# Designing a nanobody against CusF, one step at a time

The nanobody in this run covers a patch of strands and neighbouring loops on CusF, a copper-binding protein from Alphaproteobacteria. The patch combines a tryptophan, methionines and small nonpolar residues with a few lysines. All structures and outcomes here come from a model's predictions, and none has been measured in an experiment.

Target sequence: MKGMSGMAGMDKKAPAAKTGQGVGVITAIDAKANKLTIQHGPIPAVGWPAMTVAFKANPPTLLRGLRVGQRIGFDVKTQGMAAEVTAVRPQ

Starting nanobody: QVQLVESGGGSVQAGGSLRLSCAASGYSVSDSTNGWFRQAPGKEREGVAALFAKKRFTYYADSVKGRFTVSLDNAKNTVYLQMNSLKPEDTALYYCAAPDPSDDTFLADGEFKYWGQGTQVTVSA

Here is the predicted structure of the unmutated complex.
Amino acid sequence: MKGMSGMAGMDKKAPAAKTGQGVGVITAIDAKANKLTIQHGPIPAVGWPAMTVAFKANPPTLLRGLRVGQRIGFDVKTQGMAAEVTAVRPQ
Amino acid sequence: QVQLVESGGGSVQAGGSLRLSCAASGYSVSDSTNGWFRQAPGKEREGVAALFAKKRFTYYADSVKGRFTVSLDNAKNTVYLQMNSLKPEDTALYYCAAPDPSDDTFLADGEFKYWGQGTQVTVSA
Repeated sequence: MKGMSGMAGMDKKAPAAKTGQGVGVITAIDAKANKLTIQHGPIPAVGWPAMTVAFKANPPTLLRGLRVGQRIGFDVKTQGMAAEVTAVRPQ
Repeated sequence: QVQLVESGGGSVQAGGSLRLSCAASGYSVSDSTNGWFRQAPGKEREGVAALFAKKRFTYYADSVKGRFTVSLDNAKNTVYLQMNSLKPEDTALYYCAAPDPSDDTFLADGEFKYWGQGTQVTVSA
């Protein structure tokens, strides 16, 4: 988004943000890199199959207290090809 | 040391097809993320498609779904963008891009580290 409010006459190219909820098992945590790797089931709201993938967390403090092997519910927010975990809950 | 070289751009009439190539060196395309981006004159660069090869997952922008397909050739270490049913609004400079090969998260386009010089695609009405 360039400039002022981003509304006036600009063709907005940012894709719409989407949110989804998943469940999965933490397979790795790299707090220094702000990375959480989750083996999760499908998340149809964002068009994802079951997969094991690394996410950045937003805020990074979501990683506090998590452990490898822990089963979690989580929220993901996608925008274009980008994605972040935005909430984590014990299961 | 990572280098990306696009080719295959050109001019085509609306409804036509083109295949872009991205020859990569310095990393294996089958082990990383490979993105395609485009920038039309006066517009911000936008992500068009990405192949998350290790995740076996492909992203497409809504504006190109069903018309564009990303694939790779591991033997040539090359990523392709097949563009069918081209429209004048697809006119842009097309780039391939890759993150740091060690980064396996879902990155925003501003977080891709390596970029090619681009190949022009022009679609006339």

Residues are numbered sequentially along each chain, without an antibody numbering scheme.

At the start, the binder's CDR3 lays F106 against target W48, M51, V53, F55, A82 and A83, while its D104 forms a salt bridge with target K35. In CDR2, F57 meets target W48 and P49. Binder F37, A50, Y59 and F112 gather around target M81.

Each step mutates the best design so far, called the reference, and is compared with it.

## Step 1: D104V, T105V and L107F

Q: Compare the D104V, T105V, L107F variant with the reference: which is predicted to bind more tightly?

A: The reference, by a wide margin. These CDR3 mutations remove the charge that pairs with target K35, replace the threonine lying against target K35, A54 and K56, and add bulk near target M81. The variant cannot be placed reliably on the target, so the cause is unclear.

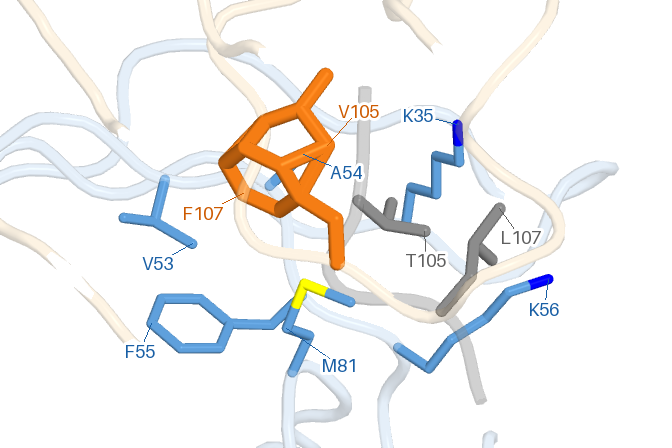
Binder L107F and T105V near target K35, A54, K56 and M81, with old side chains gray, new ones orange and target residues blue. The close-ups each come from a single predicted structure, whose polar contacts are dashed; the text counts only contacts that most of the models share.

## Step 2: A108E

Q: True or false: A108E would boost the binder's affinity.

A: False; predicted affinity goes down. In CDR3, the alanine only grazes target A82, whereas the glutamate rests against it. Binder D62 also gains a salt bridge with target K18. These added contacts do not explain the decline.

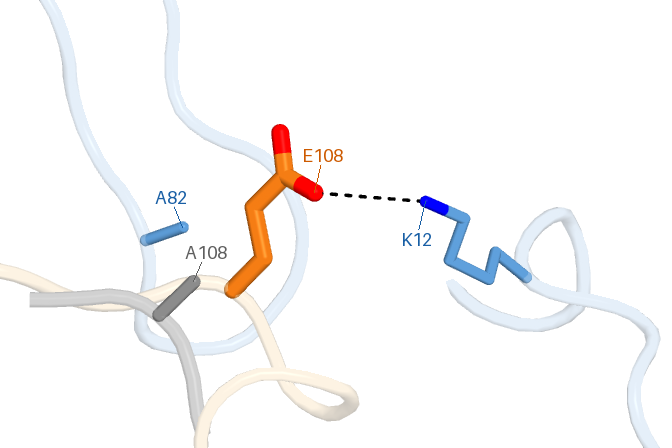
Binder A108E with target K12 and A82.

## Step 3: Y59S, D104W and T105Y

Q: What's the binding verdict on Y59S, D104W and T105Y?

A: Unfavorable: much weaker predicted binding. CDR2 gives up the ring covering target G80 and M81, while CDR3 takes large aromatics where small polar residues meet target K35. Lost packing or crowding could be responsible, but no dependable binding geometry emerges.

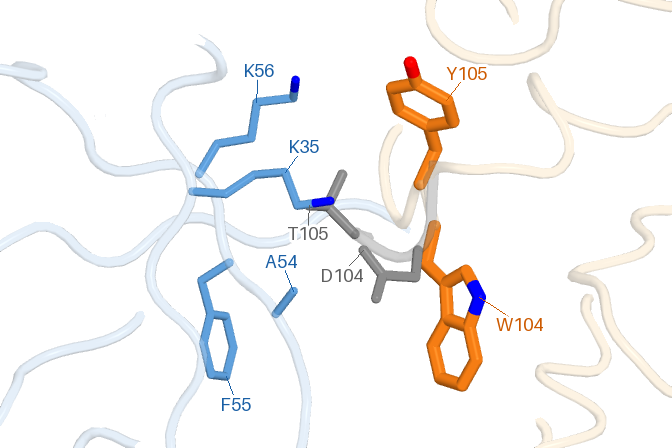
Binder T105Y and D104W, superposed on the reference pose, near target K35, A54, F55 and K56.

## Step 4: K55Y, T105V and G110E

Q: I'm planning to introduce K55Y, T105V and G110E. What happens to binding?

A: Predicted binding increases, and this variant becomes the reference. In CDR2, the lysine touches target V53; the tyrosine instead lies on target M51 and hydrogen-bonds to the backbone of T52. In CDR3, V105 moves onto target V53 and pairs its backbone with A54, and E110 adds a salt bridge to target K56.

The binder resettles, losing the D104 salt bridge. Its F106 moves toward target K35, A54 and K56, and its L107 now occupies the nonpolar patch at target W48 and V53. Each mutation looks useful, but their contributions cannot be separated.

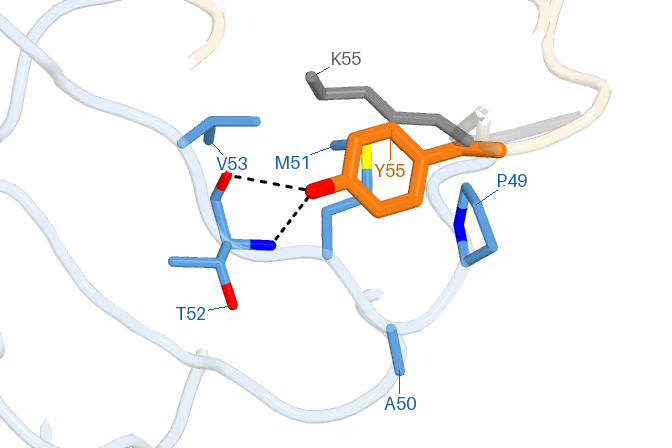
Binder K55Y near target M51, T52 and V53, with the old binder superposed on the new pose.

## Step 5: L107F and A108N

Q: Can you tell me whether L107F with A108N improves or worsens binding?

A: The pair is predicted to worsen it. Binder L107 fits against target W48, V53, F55, A82 and A83, with backbone hydrogen bonds to A54 and A83. Phenylalanine reaches target M51 but loses the A54 bond and the packing on F55, A82 and A83. Binder N108 only skims target K56, which the alanine contacts firmly. New salt bridges to target K18 and K35 evidently do not compensate.

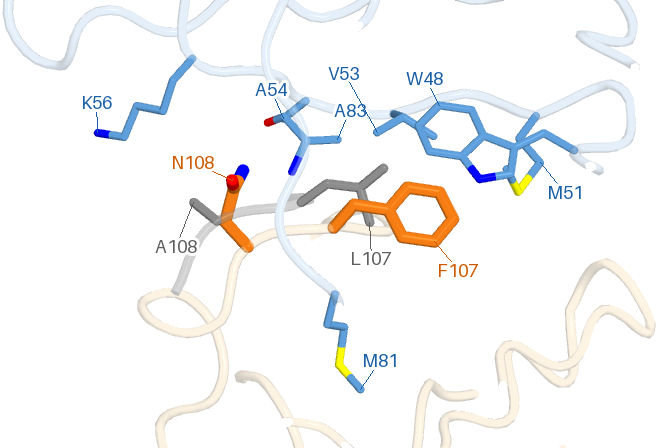
Binder L107F and A108N among target W48, M51, V53, K56 and A83.

## Step 6: F106Y, L107F and A108N

Q: Should I expect F106Y, L107F and A108N to boost binding?

A: No, the model points to a decline. Binder F106 lies across target K35, A54, F55 and K56, whereas tyrosine just brushes A54. Binder F107 again loses the backbone bond to target A54, and N108 makes only glancing contacts. This stretch of CDR3 appears less well seated.

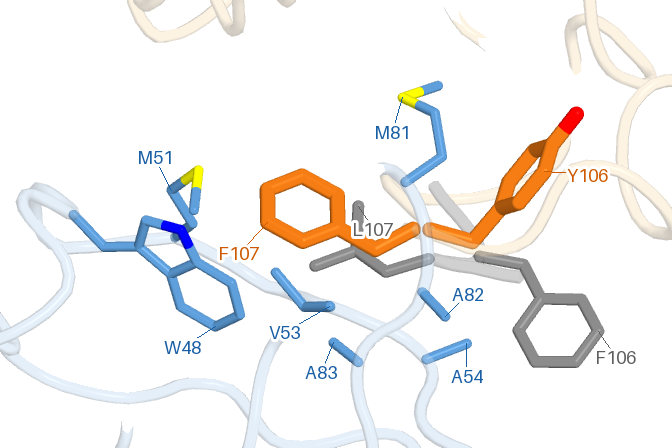
Binder L107F and F106Y near target W48, M51, V53, A54 and A83.

## Step 7: V105L, A108P and D109N

Q: Which should bind more tightly, the V105L, A108P, D109N variant or the reference?

A: The reference, in the prediction. The longer leucine gives up valine's packing on target V53 and backbone bond to A54, settling among target K35, A54, F55 and K56. Binder P108 trades target K56 for A82, and position 109 stays peripheral. Binder F106 returns to target W48 and V53, so the loop seems to slip toward its starting arrangement.

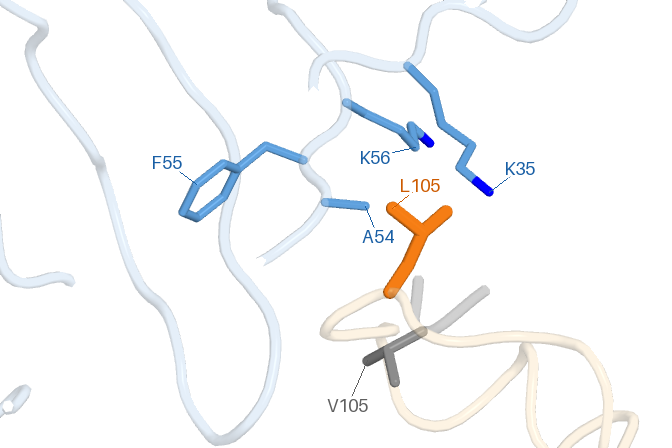
Binder V105L near target K35, A54, F55 and K56, with the old binder superposed on the new pose.

## Step 8: L107F and E111D

Q: True or false: L107F with E111D would raise affinity.

A: False; computed affinity falls. In CDR3, D111 forms a salt bridge with target K35, where the glutamate has no lasting contact. However, F107 again lacks the backbone bond to target A54, and binder F106 loses target K35, F55 and K56. The ring at 107 is a recurring suspect, although it has not been tested alone.

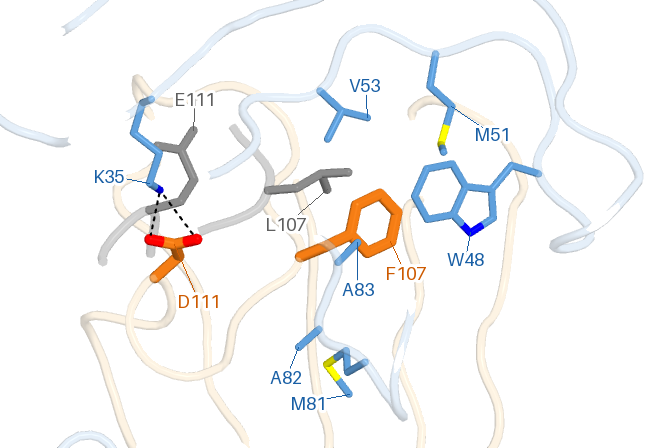
Binder L107F and E111D with target K35, W48, M51, V53 and A83.

## Step 9: D104V and E111D

Q: What's the verdict on D104V with E111D?

A: Favorable: stronger predicted binding, making this the new reference. Binder D104, its salt bridge gone since step 4, hardly reaches target T37. Valine nestles against target T37, T52, V53 and A54, a surface suited to an uncharged side chain, while binder D111 pairs with target K35.

The pose adjusts, giving binder V105 a backbone bond to target T52 and costing binder F106 some packing. Both mutations appeared earlier in losing combinations with L107F, so a group's result need not apply to each member.

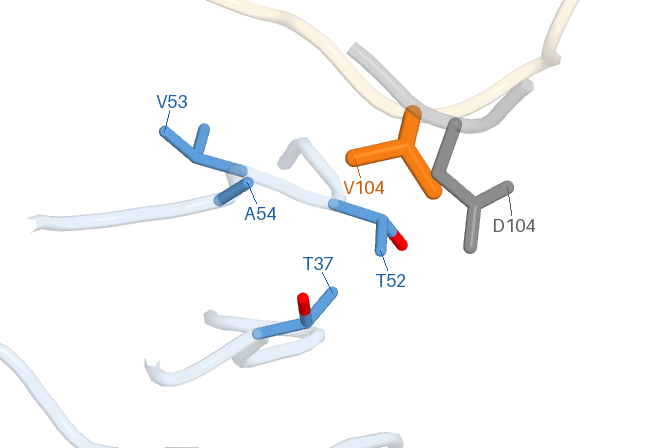
Binder D104V against target T37, T52, V53 and A54.

## Step 10: Y59R, V105G and D109V

Q: Suppose I introduce Y59R, V105G and D109V. What happens to binding?

A: It is predicted to decrease. Binder R59 swaps tyrosine's packing on target G80 for hydrogen bonds to the G80 and M81 backbone, and position 109 stays clear of the target. Glycine at 105 loses the packing on target M51 and V53 and the backbone bonds to T52 and A54. Binder V104 also loosens as the pose shifts, plausibly because glycine makes the loop more flexible.

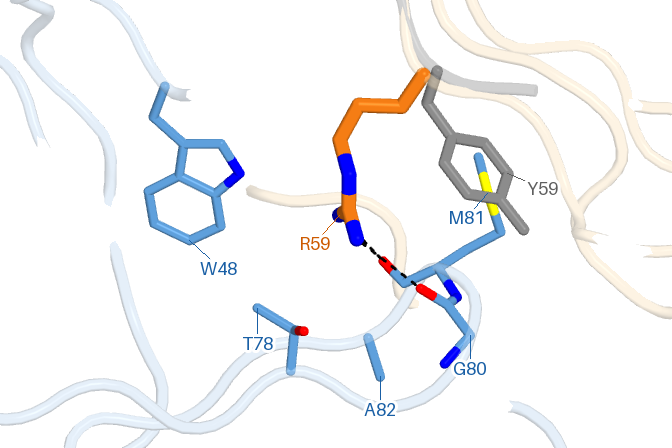
Binder Y59R near target W48, G80, M81 and A82.

## Step 11: F52Y, Y55R and V105T

Q: Do F52Y, Y55R and V105T improve or worsen binding?

A: They worsen predicted binding sharply, and the binder adopts a different pose. In CDR2, Y52 gains a hydrogen bond to the backbone of target M81, and R55 keeps the bond to target T52. Yet binder positions 55 and 105 both lose target M51, and T105 loses its backbone pairing with target T52. More polar side chains may suit the methionine poorly.

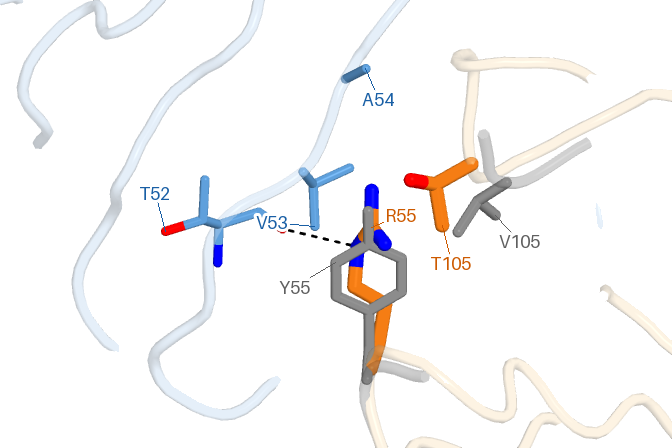
Binder V105T and Y55R near target T52, V53 and A54, with the old binder superposed on the new pose.

## Step 12: F52Y and D103E

Q: Should I expect F52Y and D103E to strengthen binding?

A: No, the prediction is essentially unchanged, and the reference stays. Binder position 52 has no persistent target contact with either ring, and either acid at 103 only grazes target T52. Conservative mutations at the margin seem to matter little.

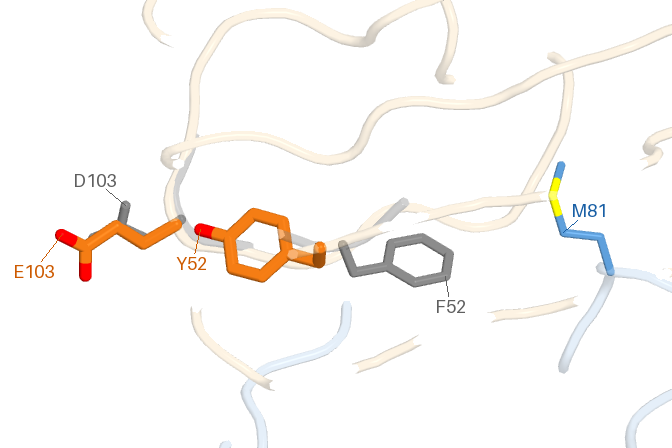
Binder D103E and F52Y, shown with target M81.

## Step 13: A50P and D111S

Q: Between the A50P, D111S variant and the reference, which binds more tightly?

A: The reference, by a large predicted margin. Proline in CDR2 sits closer to target M81 than alanine does, but serine at 111 loses the salt bridge to target K35. The pose shifts, pulling binder V104 off target V53 and A54 and breaking the backbone bond from binder V105 to target T52. The lost charge, proline's backbone constraint, or both could be responsible.

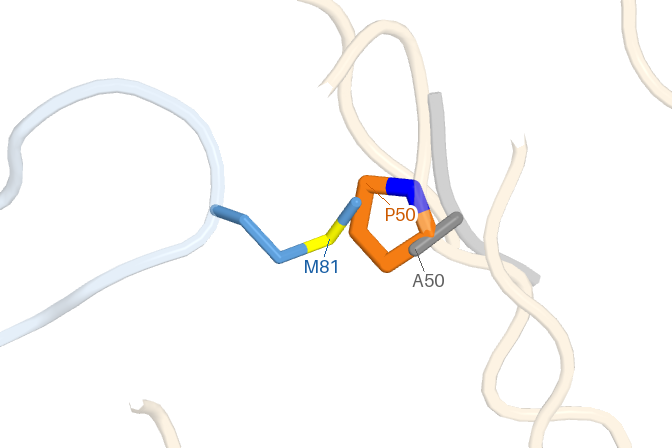
Binder A50P beside target M81, with the old binder superposed on the new pose.

## Step 14: A108N

Q: True or false: A108N alone would boost affinity.

A: True, predicted affinity goes up greatly, and this variant becomes the reference. The alanine makes only a faint contact with target K35. Asparagine fits against target K56 and A82 and hydrogen-bonds to the backbone of A83, so its amide apparently finds a well-placed partner. In steps 5 and 6, alongside L107F and in an earlier pose, it made no such bond.

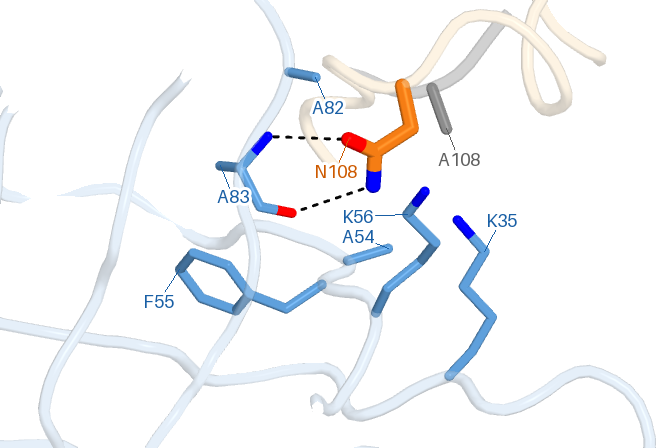
Binder A108N among target K35, K56, A82 and A83.

## Step 15: Y55R and F106N

Q: What's the binding verdict on Y55R with F106N?

A: Unfavorable: weaker predicted binding. Binder Y55 covers target M51, whereas arginine finds no stable partner. Binder N106 keeps only a trace of phenylalanine's contact with target A54, and binder F57 loses target P49. Trading both rings for polar groups probably costs nonpolar packing.

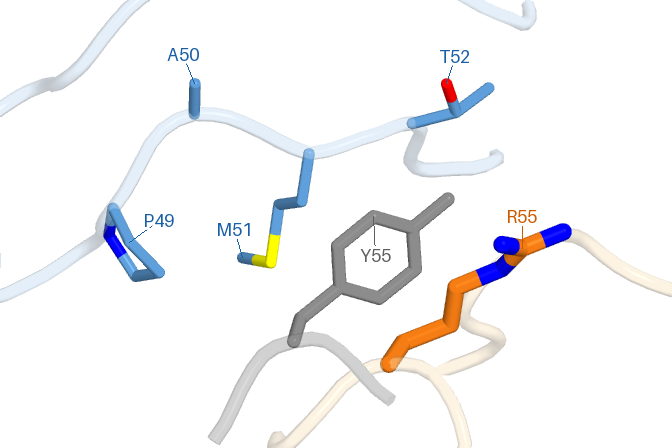
Binder Y55R near target P49, A50, M51 and T52.

## Step 16: L107S

Q: I'm planning to introduce L107S. What happens to binding?

A: Predicted binding drops steeply. The binder's leucine spans target W48 and M81. Serine keeps M81 and hydrogen-bonds to its backbone but no longer reaches the tryptophan, and binder Y59 loses its own bond to target M81. The new polar contact seems a poor substitute for filling this nonpolar site.

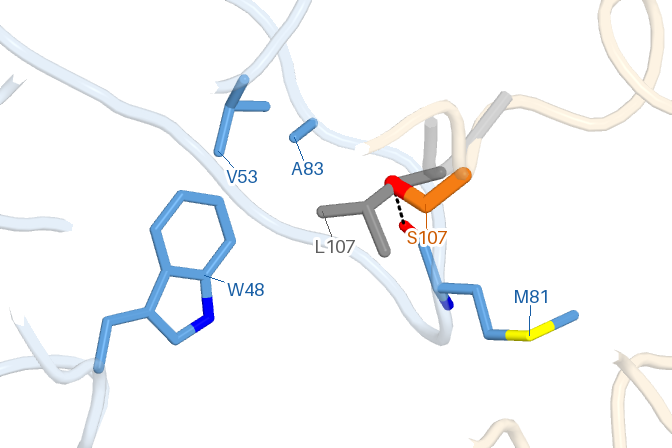
Binder L107S among target W48, V53, M81 and A83.

## Step 17: L107Q

Q: Can you tell me whether L107Q helps or hurts?

A: It hurts predicted binding, though less than serine does. Glutamine touches target W48 and M81 just as leucine does, so the contacts alone do not explain the loss. Burying a polar amide among nonpolar side chains is a likely cost.

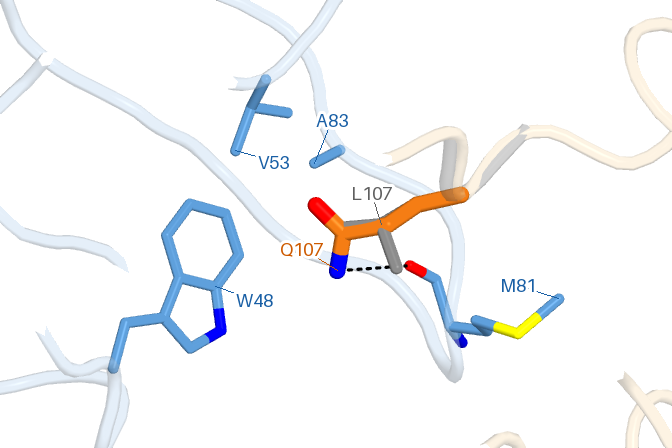
Binder L107Q among target W48, V53, M81 and A83.

## Step 18: A50E and L107I

Q: Should I expect A50E with L107I to boost binding?

A: No, expect about the same predicted binding, so the reference stays. Isoleucine keeps target W48 and exchanges M81 for V53, while binder E50 meets target M81 more fully than alanine does. Nearby CDR2 and framework contacts show both gains and losses. The site appears to tolerate another branched nonpolar residue, at least in this pairing.

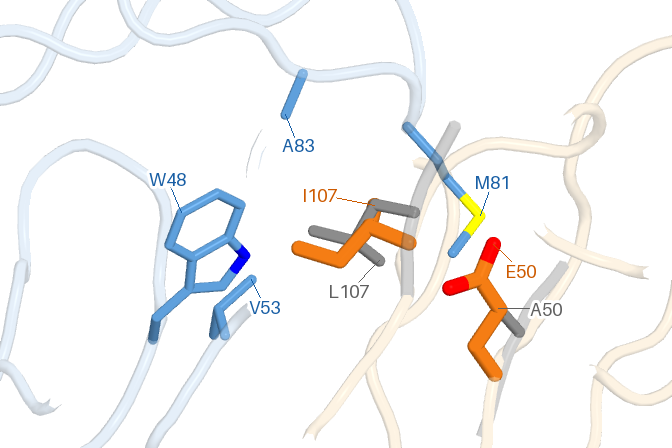
Binder L107I and A50E near target W48, V53, M81 and A83.

## Step 19: F57W, V104L and N108D

Q: Compare the F57W, V104L, N108D variant with the reference: which binds more tightly?

A: The reference is predicted to bind far more tightly. Binder W57 keeps phenylalanine's contacts with target W48, P49 and M51, but L104 loses target V53 and A54. Binder D108 keeps the bond to target A83 and gains a salt bridge with K35, while losing the packing on K56 and A82. Poorer CDR3 fit is a plausible cause, though no mutation is isolated.

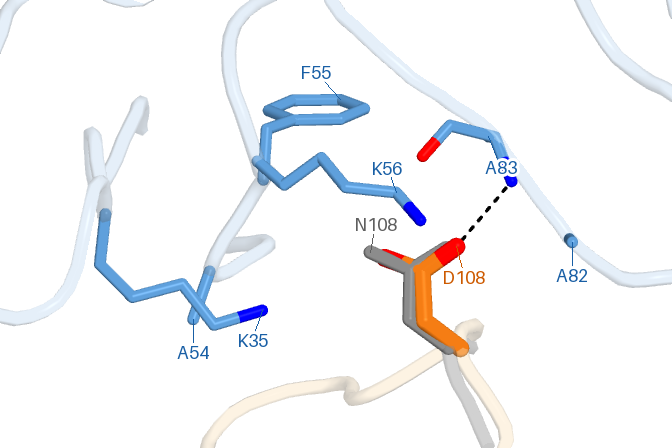
Binder N108D near target K35, K56, A82 and A83.

## What this target wants from a binder

The best design is the one from step 14, carrying K55Y, D104V, T105V, A108N, G110E and E111D. It is predicted to bind far better than the start, with a confidently modelled interface.

Final sequence: QVQLVESGGGSVQAGGSLRLSCAASGYSVSDSTNGWFRQAPGKEREGVAALFAKYRFTYYADSVKGRFTVSLDNAKNTVYLQMNSLKPEDTALYYCAAPDPSDVVFLNDEDFKYWGQGTQVTVSA

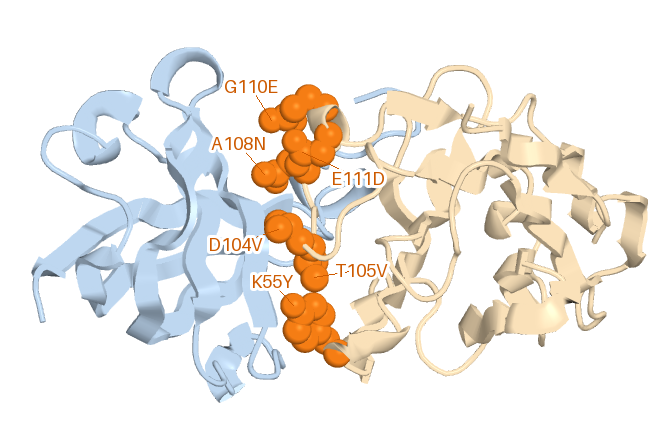
The final complex, with the target pale blue, the binder pale orange and side chains that differ from the start as orange spheres.

The predictions favor a CDR3 that lies closely along the target's T52 to A54 strand. Valines at binder positions 104 and 105 supply compact packing, and 105 adds backbone pairing. Position 107 suits leucine, or perhaps isoleucine, against target W48. Asparagine at 108 reaches the backbone of target A83 and is the only gain traced to a single mutation.

Around this core, the favored design keeps aromatics: binder Y55 and F57 on target M51, F106 on target A54, and F37, Y59 and F112 on target M81. Its acidic E110 and D111 pair with target K56 and K35, respectively.

The predictions argue against polar residues at binder position 107. With less certainty, since these come in combinations, they also disfavor phenylalanine there, larger side chains at 104 or 105, glycine at 105, arginine at 55 and loss of the acid at 111. Acids at 108 appear only in weaker-scoring designs. An extra salt bridge or hydrogen bond is generally not favored when it comes at the expense of close packing.